The surface this nanobody covers is a patch of helices and neighbouring loops on a nucleotide-binding universal stress protein of the UspA family, from Sodalis. It mixes acidic and polar side chains with hydrophobic ones. All structures and binding outcomes here come from computation, and nothing has been measured in a laboratory.

The target sequence, possibly one domain of the protein: MAAIKQVLIAYDDSDCAKQALGFACEFVRRFDARLHIVSVCQLPQFGSGTATEMIIENARGIYGKFFDGLKDNPAYRDMDLVKQMEIGNPAEMILHYAESHKIDHIIVGHRGFSNIERWLMGSVARQIIDNAGCPVTVIRESSYSAQ

The starting nanobody: QVQLQESGGGLVMTGGSLRLSCAVSGRTSDIYFVAWFRQAPGKEREFVSGMLLRWNFTYSADSVKDRFTISRDKTKNTVYLQMNSLKPEDTAVYYCAADTSSLPYGRFYPSSMDYWGQGTQVTVSS

The two are predicted to dock like this:
């Protein structure tokens, strides 16, 4: 079994992703691994250049605040973190990042921002599971109200 | 150098089906994305459907996503566009195009394609 040293979490600020982030932090501490927190600004398939620029700037604001907040949170302060926003199709960019950075474990939430039923797997998670070159952990929302 | 050759166009009745083929030759290992575009008379060339060759991810314009399917035969270096439930508004010259760039966006526009085929006519009659 290969060593786990480069762990990626795909993060989209959904409730499921926040739970997955909590798991990822515990996971990397136990393996003394680097955690790559990767968010993807999904662009519409078709759109104007101006609309595209506005979408990117909004995503930079949202994820920038999230990334900056990690610096102030004692839970993450001593962790080896890489924080990155990518632009494009979420599954494509996560898979590309994972290959480029030799990620040896991927953590994803069961679903993202979509209003998919709790028991249905999101298309991004499915595409990552189908194509990843390393183990993938899928985090489902807890049926308890996690303690 | 990459060359693209389309085939499979023709005349078909409304509701019918056609399968277009794009034979890819030359330096095929450099190709990241293969796409179909179409151009109706008097209109701009527009994206129809495309495929990332690394992971076989597919993309389709909203107007065709329920009716057209892009697929690939690696052994023949050929990309297919299966067009079902054809409508008169699908009448156009269909072009195969290829992009060797790994850029994550912008590839759904004609200006982003590095190579183009000659086109094949599809005519849907009522």
């Amino acid at each position: 079994m290969a060593a786990i040293k480069q762990v990626l979490i795909a993060y989209d600020d959904s409730d499921c992703a926040k739970q997955a982030l909590g798991f990822a932090c515990e996971f990397v501490r136990r393996f003394d691994a680097r955690l790559h927190i990767v968010s993807v600004c999904q662009l519409p398939q078709f759109g104007s250049g101006t609309a595209t620029e506005m979408i990117i700037e909004n995503a930079r604001g949202i994820y920038g605040k999230f990334f900056d907040g990690l610096k102030d949170n004692p839970a993450y302060r001593d962790m080896d973190l890489v924080k990155q926003m990518e632009i494009g199709n979420p599954a494509e960019m996560i898979l590309h990042y994972a290959e480029s950075h030799k990620i040896d474990h991927i953590i994803v939430g069961h679903r993202g921002f979509s209003n998919i039923e709790r028991w249905l797997m999101g298309s991004v998670a499915r595409q990552i599971i189908d194509n990843a070159g390393c183990p993938v952990t899928v985090i489902r929302e807890s049926s308890y109200s996690a303690q | 150098q990459v060359q693209l050759q389309e085939s499979g166009g023709g005349l078909v009745m409304t509701g019918g089906s056609l399968r277009l083929s794009c034979a890819v030759s030359g330096r095929t290992s450099d190709i990241y994305f293969v796409a179909w575009f179409r151009q109706a008379p008097g209109k701009e060339r527009e994206f129809v459907s495309g495929m990332l060759l690394r992971w076989n991810f597919t993309y389709s314009a909203d107007s065709v996503k329920d009716r057209f399917t892009i697929s690939r035969d690696k052994t023949k270096n050929t990309v297919y566009l299966q067009m079902n439930s054809l409508k008169p508004e699908d009448t156009a010259v269909y072009y195969c195009a290829a992009d060797t760039s790994s850029l994550p966006y912008g590839r759904f526009y004609p200006s982003s394609m590095d190579y183009w085929g000659q086109g094949t006519q599809v005519t849907v009659s009522s």

Residues are numbered sequentially along each chain, without an antibody numbering scheme. At the outset, the binder's CDR2 loop lies against helical target residues including Glu92, Leu95 and Asn131, while CDR3 and part of the framework reach the target loop bearing Gln45 and Phe46. Every replacement is made in the binder, and each variant is compared with the working design, the best so far.

Problem. What does F108Y, in CDR3, do to the starting design?

Solution. The variant is predicted to bind worse. Phe108 rests against the target's Gln45 and Phe46, whereas the tyrosine version cannot be placed reliably on the target. The added hydroxyl may be awkward in this setting, but without a dependable structure the cause stays open.

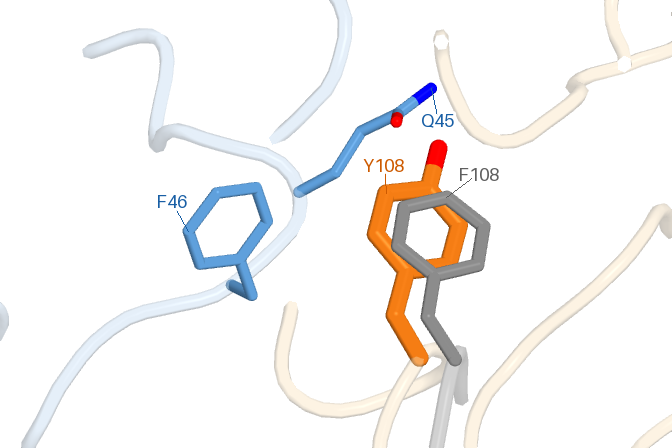
F108Y near the target's Gln45 and Phe46, with the old side chain in gray, the new one in orange and target residues in blue. These views use one predicted model apiece and draw its polar contacts as dashes; some don't hold up in repeat predictions, and the text doesn't count them.

Problem. How does a variant combining W55Y in CDR2 with Y105V and F108T in CDR3 fare?

Solution. It underperforms in silico. Originally Trp55 lies against the target's Leu95, His96 and Asn131, Tyr105 against Ile87, and Phe108 against Gln45 and Phe46. All three side chains shrink, and the binding geometry becomes uncertain. Lost aromatic surface is a plausible cause, though this variant cannot apportion the blame.

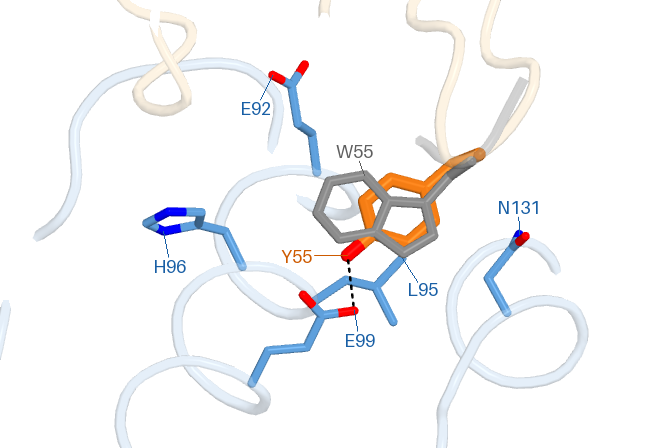
W55Y with the target's Glu92, Leu95, His96, Glu99 and Asn131.

Problem. What happens with W55F alone?

Solution. The modelled interaction gets weaker. Phenylalanine remains aromatic but lacks tryptophan's second ring and its NH group. No trustworthy arrangement of the complex emerges, suggesting that a single ring cannot replace the indole across the target's Leu95, His96 and Asn131.

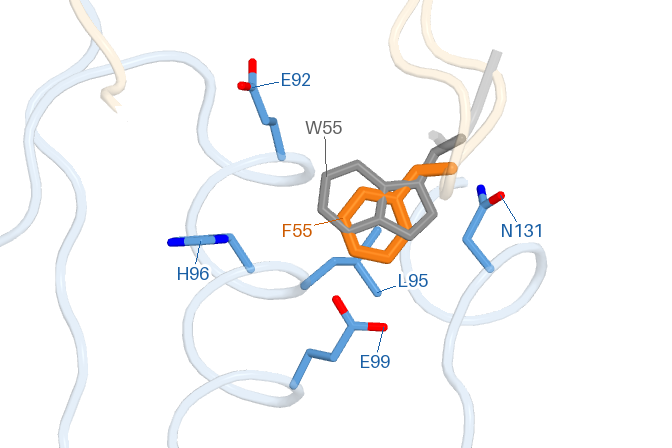
W55F beside target residues Glu92, Leu95, His96, Glu99 and Asn131.

Problem. How does W55Q compare with the working design?

Solution. This variant ranks worse. Glutamine can form hydrogen bonds, but offers little nonpolar surface to the target's Leu95 and no ring to lay against His96. Its placement is uncertain, so the importance of that lost surface is an inference.

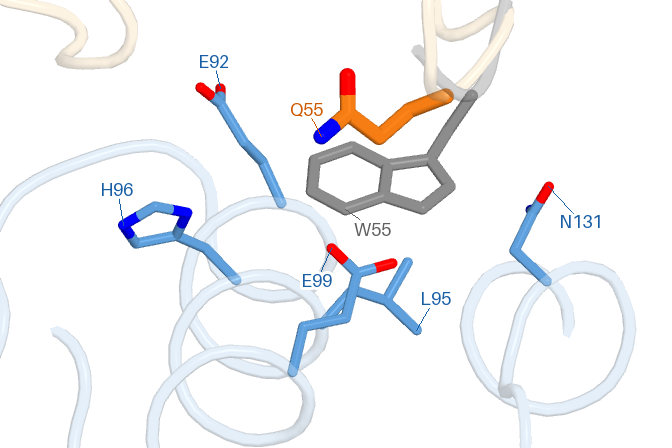
W55Q, with the variant laid onto the earlier design's pose, near the target's Glu92, Leu95, His96, Glu99 and Asn131.

Problem. What is the effect of W55Y by itself?

Solution. Predicted binding is worse, again with no reliable placement. This replacement therefore does harm even without the accompanying CDR3 changes. Since phenylalanine, glutamine and tyrosine all fall short, the target's helical surface probably favors the breadth and shape of tryptophan. The starting sequence remains the working design.

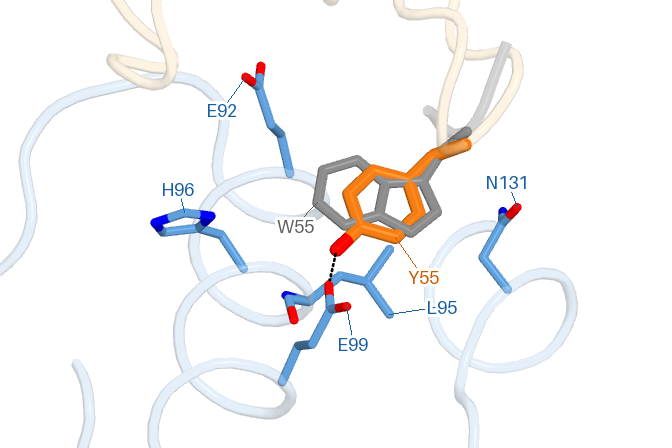
W55Y shown with target residues Glu92, Leu95, His96, Glu99 and Asn131.

Problem. What follows from F57I, also in CDR2?

Solution. The variant ranks about the same and is not kept. Phe57 touches the target's Ala91, Glu92, Leu95, Gln127 and Asn131. The smaller isoleucine gives up Leu95 and Asn131, while the binder's Trp55 gains a backbone hydrogen bond to Asn131. That gain may offset the lost packing.

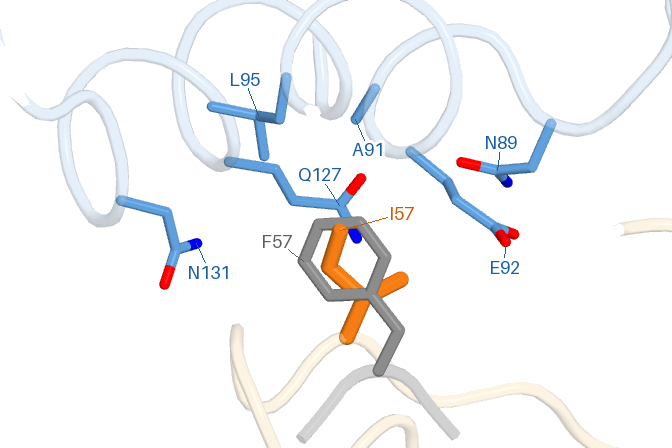
F57I among the target's Asn89, Ala91, Glu92, Leu95, Gln127 and Asn131.

Problem. What comes of making T28I in CDR1, L53W in CDR2 and Y109Q in CDR3 together?

Solution. The combination outperforms in silico and becomes the working design. Positions 28 and 53 have no lasting contact with the target before or after. Tyr109 forms a hydrogen bond to the backbone of the target's Gly47, which Gln109 does not retain.

Elsewhere, the binder's Asn56 gains a backbone hydrogen bond to the target's Asn131, and framework residue Ala61 loses contact with the target's Phe46. The nanobody may settle a little differently against the helices, but the contacts do not clearly explain the gain, and no single replacement can take the credit.

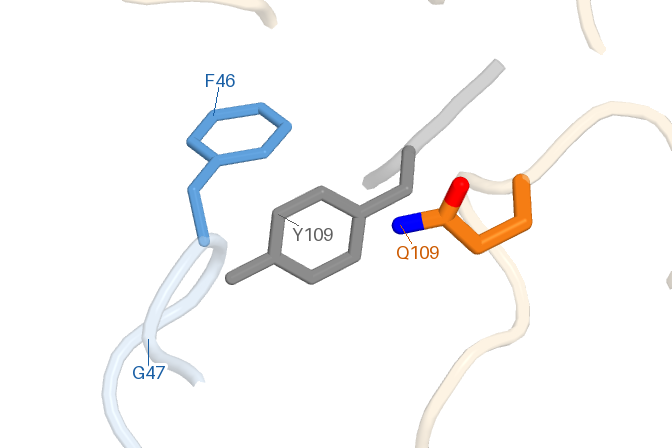
Y109Q near the target's Phe46 and Gly47.

Problem. On this new background, what does N56D in CDR2 do?

Solution. Predicted binding is essentially unchanged, and Asn56 stays. The backbone hydrogen bond to the target's Asn131 gives way to a glancing contact with aspartate. Apparently neither that bond nor the added negative charge matters much on balance.

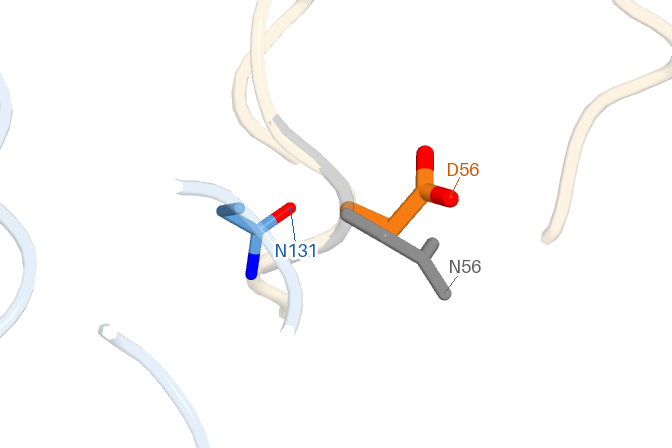
N56D next to the target's Asn131.

Problem. How does the CDR3 replacement L103N turn out?

Solution. The ranking holds about level, so Leu103 is retained. Neither leucine nor asparagine engages the target consistently. Trading a hydrophobic side chain for a polar one presumably matters little when it is away from the interface.

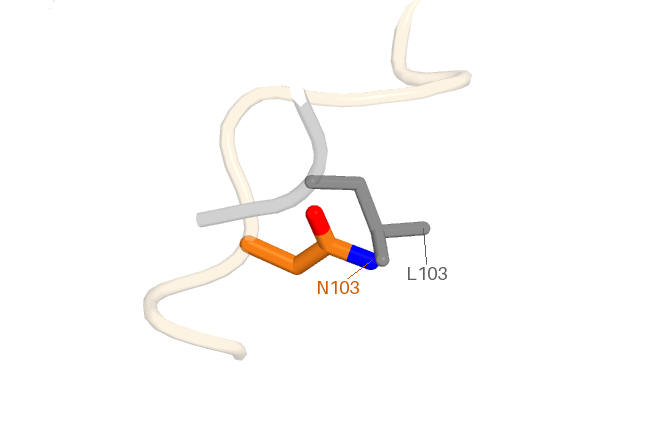
L103N, with no target residue close enough to be drawn.

Problem. What does F57W do to the working design?

Solution. It is predicted to bind far worse. In the working design, Phe57 sits against the target's Ala91, Glu92, Leu95 and Gln127. With tryptophan, the complex has no convincing arrangement. As the smaller isoleucine is tolerated, a likely reading is that the indole is too bulky for this space.

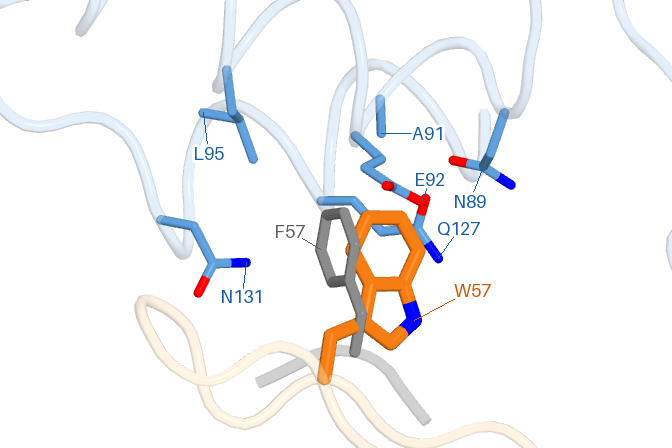
F57W with target residues Asn89, Ala91, Glu92, Leu95, Gln127 and Asn131.

Problem. How does N56R perform?

Solution. The modelled interaction is about as strong as before, and the variant is set aside. Arginine keeps the backbone hydrogen bond to the target's Asn131 and adds no salt bridge. Neutral, acidic and basic residues all rank alike here, suggesting that this side chain contributes little.

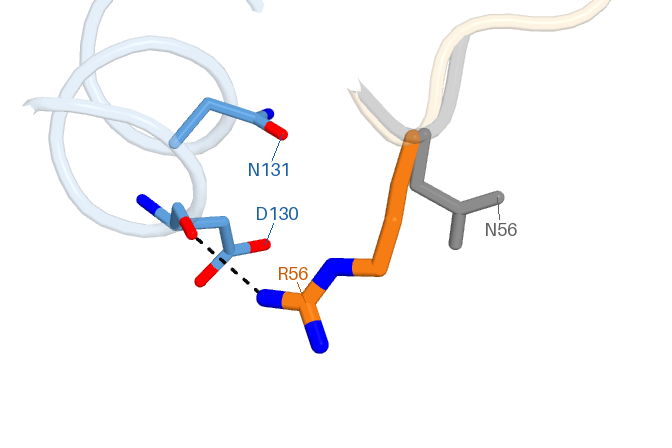
N56R near the target's Asp130 and Asn131.

Problem. What happens when F57I is made in the design carrying T28I, L53W and Y109Q?

Solution. The variant ranks better, and Ile57 joins the working design. Isoleucine stays against the target's Ala91 and Glu92 but gives up phenylalanine's contacts with Leu95 and Gln127, so added contact cannot explain the gain. A compact hydrophobic side chain may let CDR2 seat more comfortably, consistent with the penalty for tryptophan. The same replacement is neutral in the starting design, so its benefit appears to depend on the surrounding sequence.

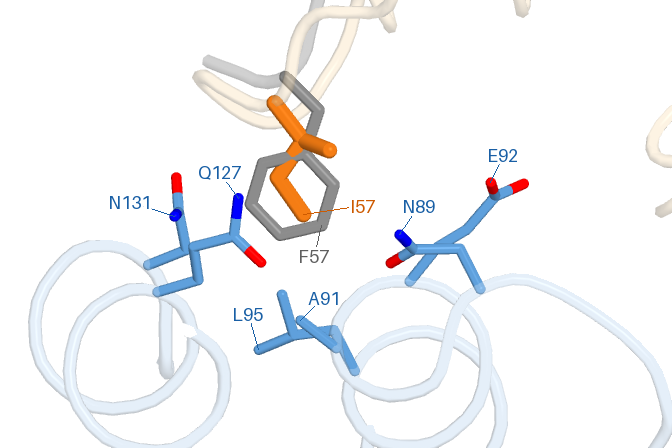
F57I beside the target's Asn89, Ala91, Glu92, Leu95, Gln127 and Asn131.

Problem. What is the result of F108Y in the present working design?

Solution. It performs comparably in silico and is not adopted. Here Phe108 touches only the target's Gln45, and tyrosine reaches Phe46 as well, with no evident benefit. The penalty seen in the starting design is absent, so the hydroxyl is not inherently unsuitable. The intervening replacements may have changed how CDR3 meets this loop.

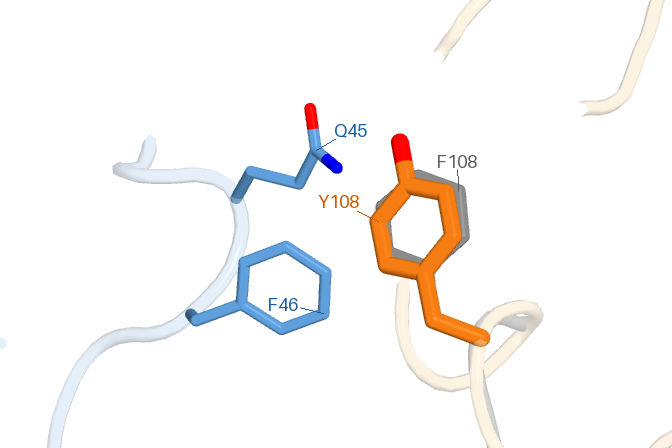
F108Y with the target's Gln45 and Phe46.

Problem. What does Y32N, in CDR1, change?

Solution. The modelled interaction weakens, and Tyr32 stays. Tyrosine both leans on the target's Glu92 and forms a hydrogen bond with it, while asparagine makes no persistent contact. Although asparagine can also donate hydrogen bonds, it is probably too short to reach the carboxylate, and it has no ring for packing.

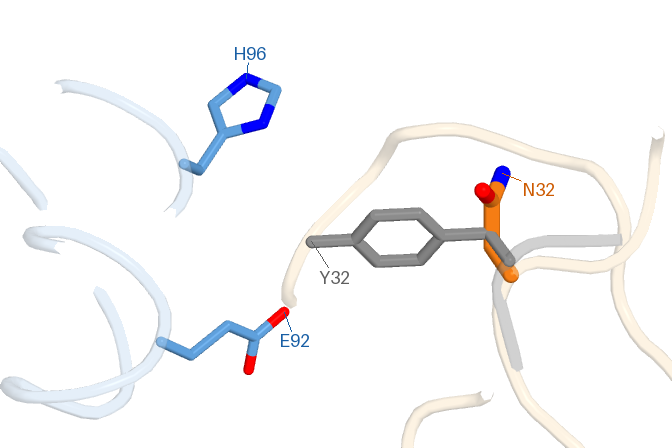
Y32N near the target's Glu92 and His96.

Problem. How does P104T in CDR3 fare?

Solution. The variant ranks much like the working design, which keeps Pro104. Both residues lie against the target's Met93, and threonine adds a hydrogen bond to the backbone of Ile87 in a target strand. The new bond may only repay the cost of removing water from a polar group or of losing proline's rigidity.

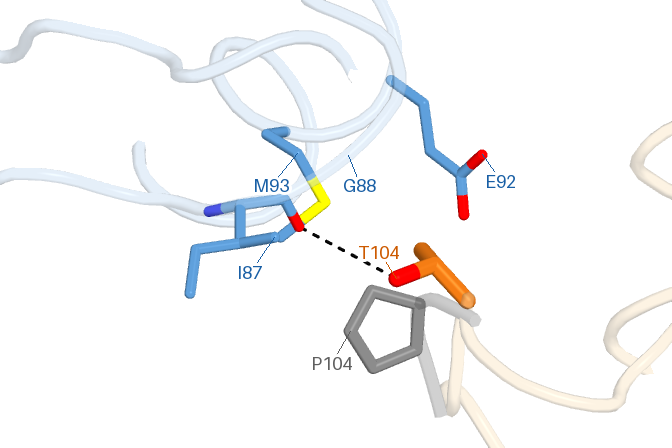
P104T with the target's Ile87, Gly88, Glu92 and Met93.

Problem. What is the effect of L52P in CDR2?

Solution. The variant is predicted to bind better and becomes the working design. Proline keeps leucine's contact with the target's Glu92, and the binder's Trp55 now touches Glu92 too. Proline is compact and restricts the backbone, so it may hold CDR2 in a shape that brings the tryptophan closer to the helix.

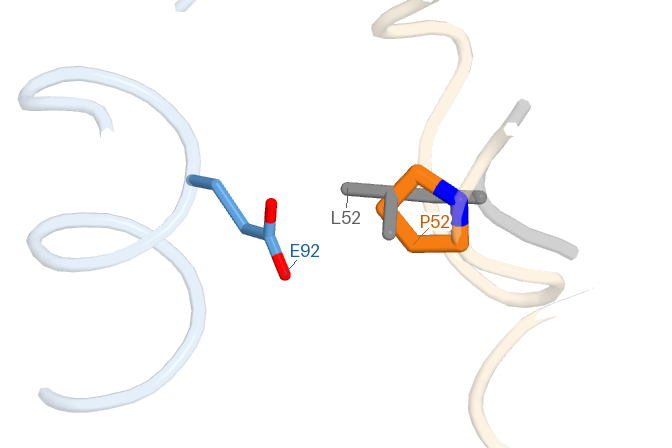
L52P against the target's Glu92.

This variant is the best overall, carrying T28I, L52P, L53W, F57I and Y109Q. It ranks far better than the start, although its predicted interface is only moderately certain.

The final sequence: QVQLQESGGGLVMTGGSLRLSCAVSGRISDIYFVAWFRQAPGKEREFVSGMPWRWNITYSADSVKDRFTISRDKTKNTVYLQMNSLKPEDTAVYYCAADTSSLPYGRFQPSSMDYWGQGTQVTVSS

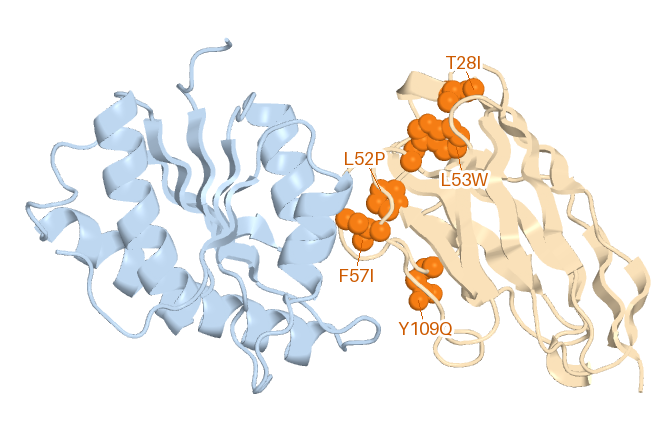
The whole final complex, with the target in pale blue, the binder in pale orange and side chains that differ from the start as orange spheres.

The predictions favor a binder organized around the target's Glu92. Binder residues Tyr32 and Tyr59 form hydrogen bonds to it, Arg107 makes a salt bridge, and Pro52, Trp55 and Ile57 press against it. The binder's Arg54 pairs with the target's Glu99, while Pro104, Tyr105 and Phe108 touch the target's Ile87, Leu43 and Gln45, respectively. The arginines and Tyr59 are never varied, so their importance rests on modelled contacts alone.

The clearest predicted preferences are for tryptophan at binder position 55, spread over the target's Leu95, His96 and Asn131, a compact hydrophobic residue such as isoleucine at 57, proline at 52, and the long reach of tyrosine at 32. Positions 56, 103 and 104 tolerate the alternatives tried, and tolerance for tyrosine at 108 depends on the background. The changes to avoid, on these predictions, are a smaller side chain at 55, a bulkier one at 57, and a short one at 32 that leaves the target's Glu92 out of reach.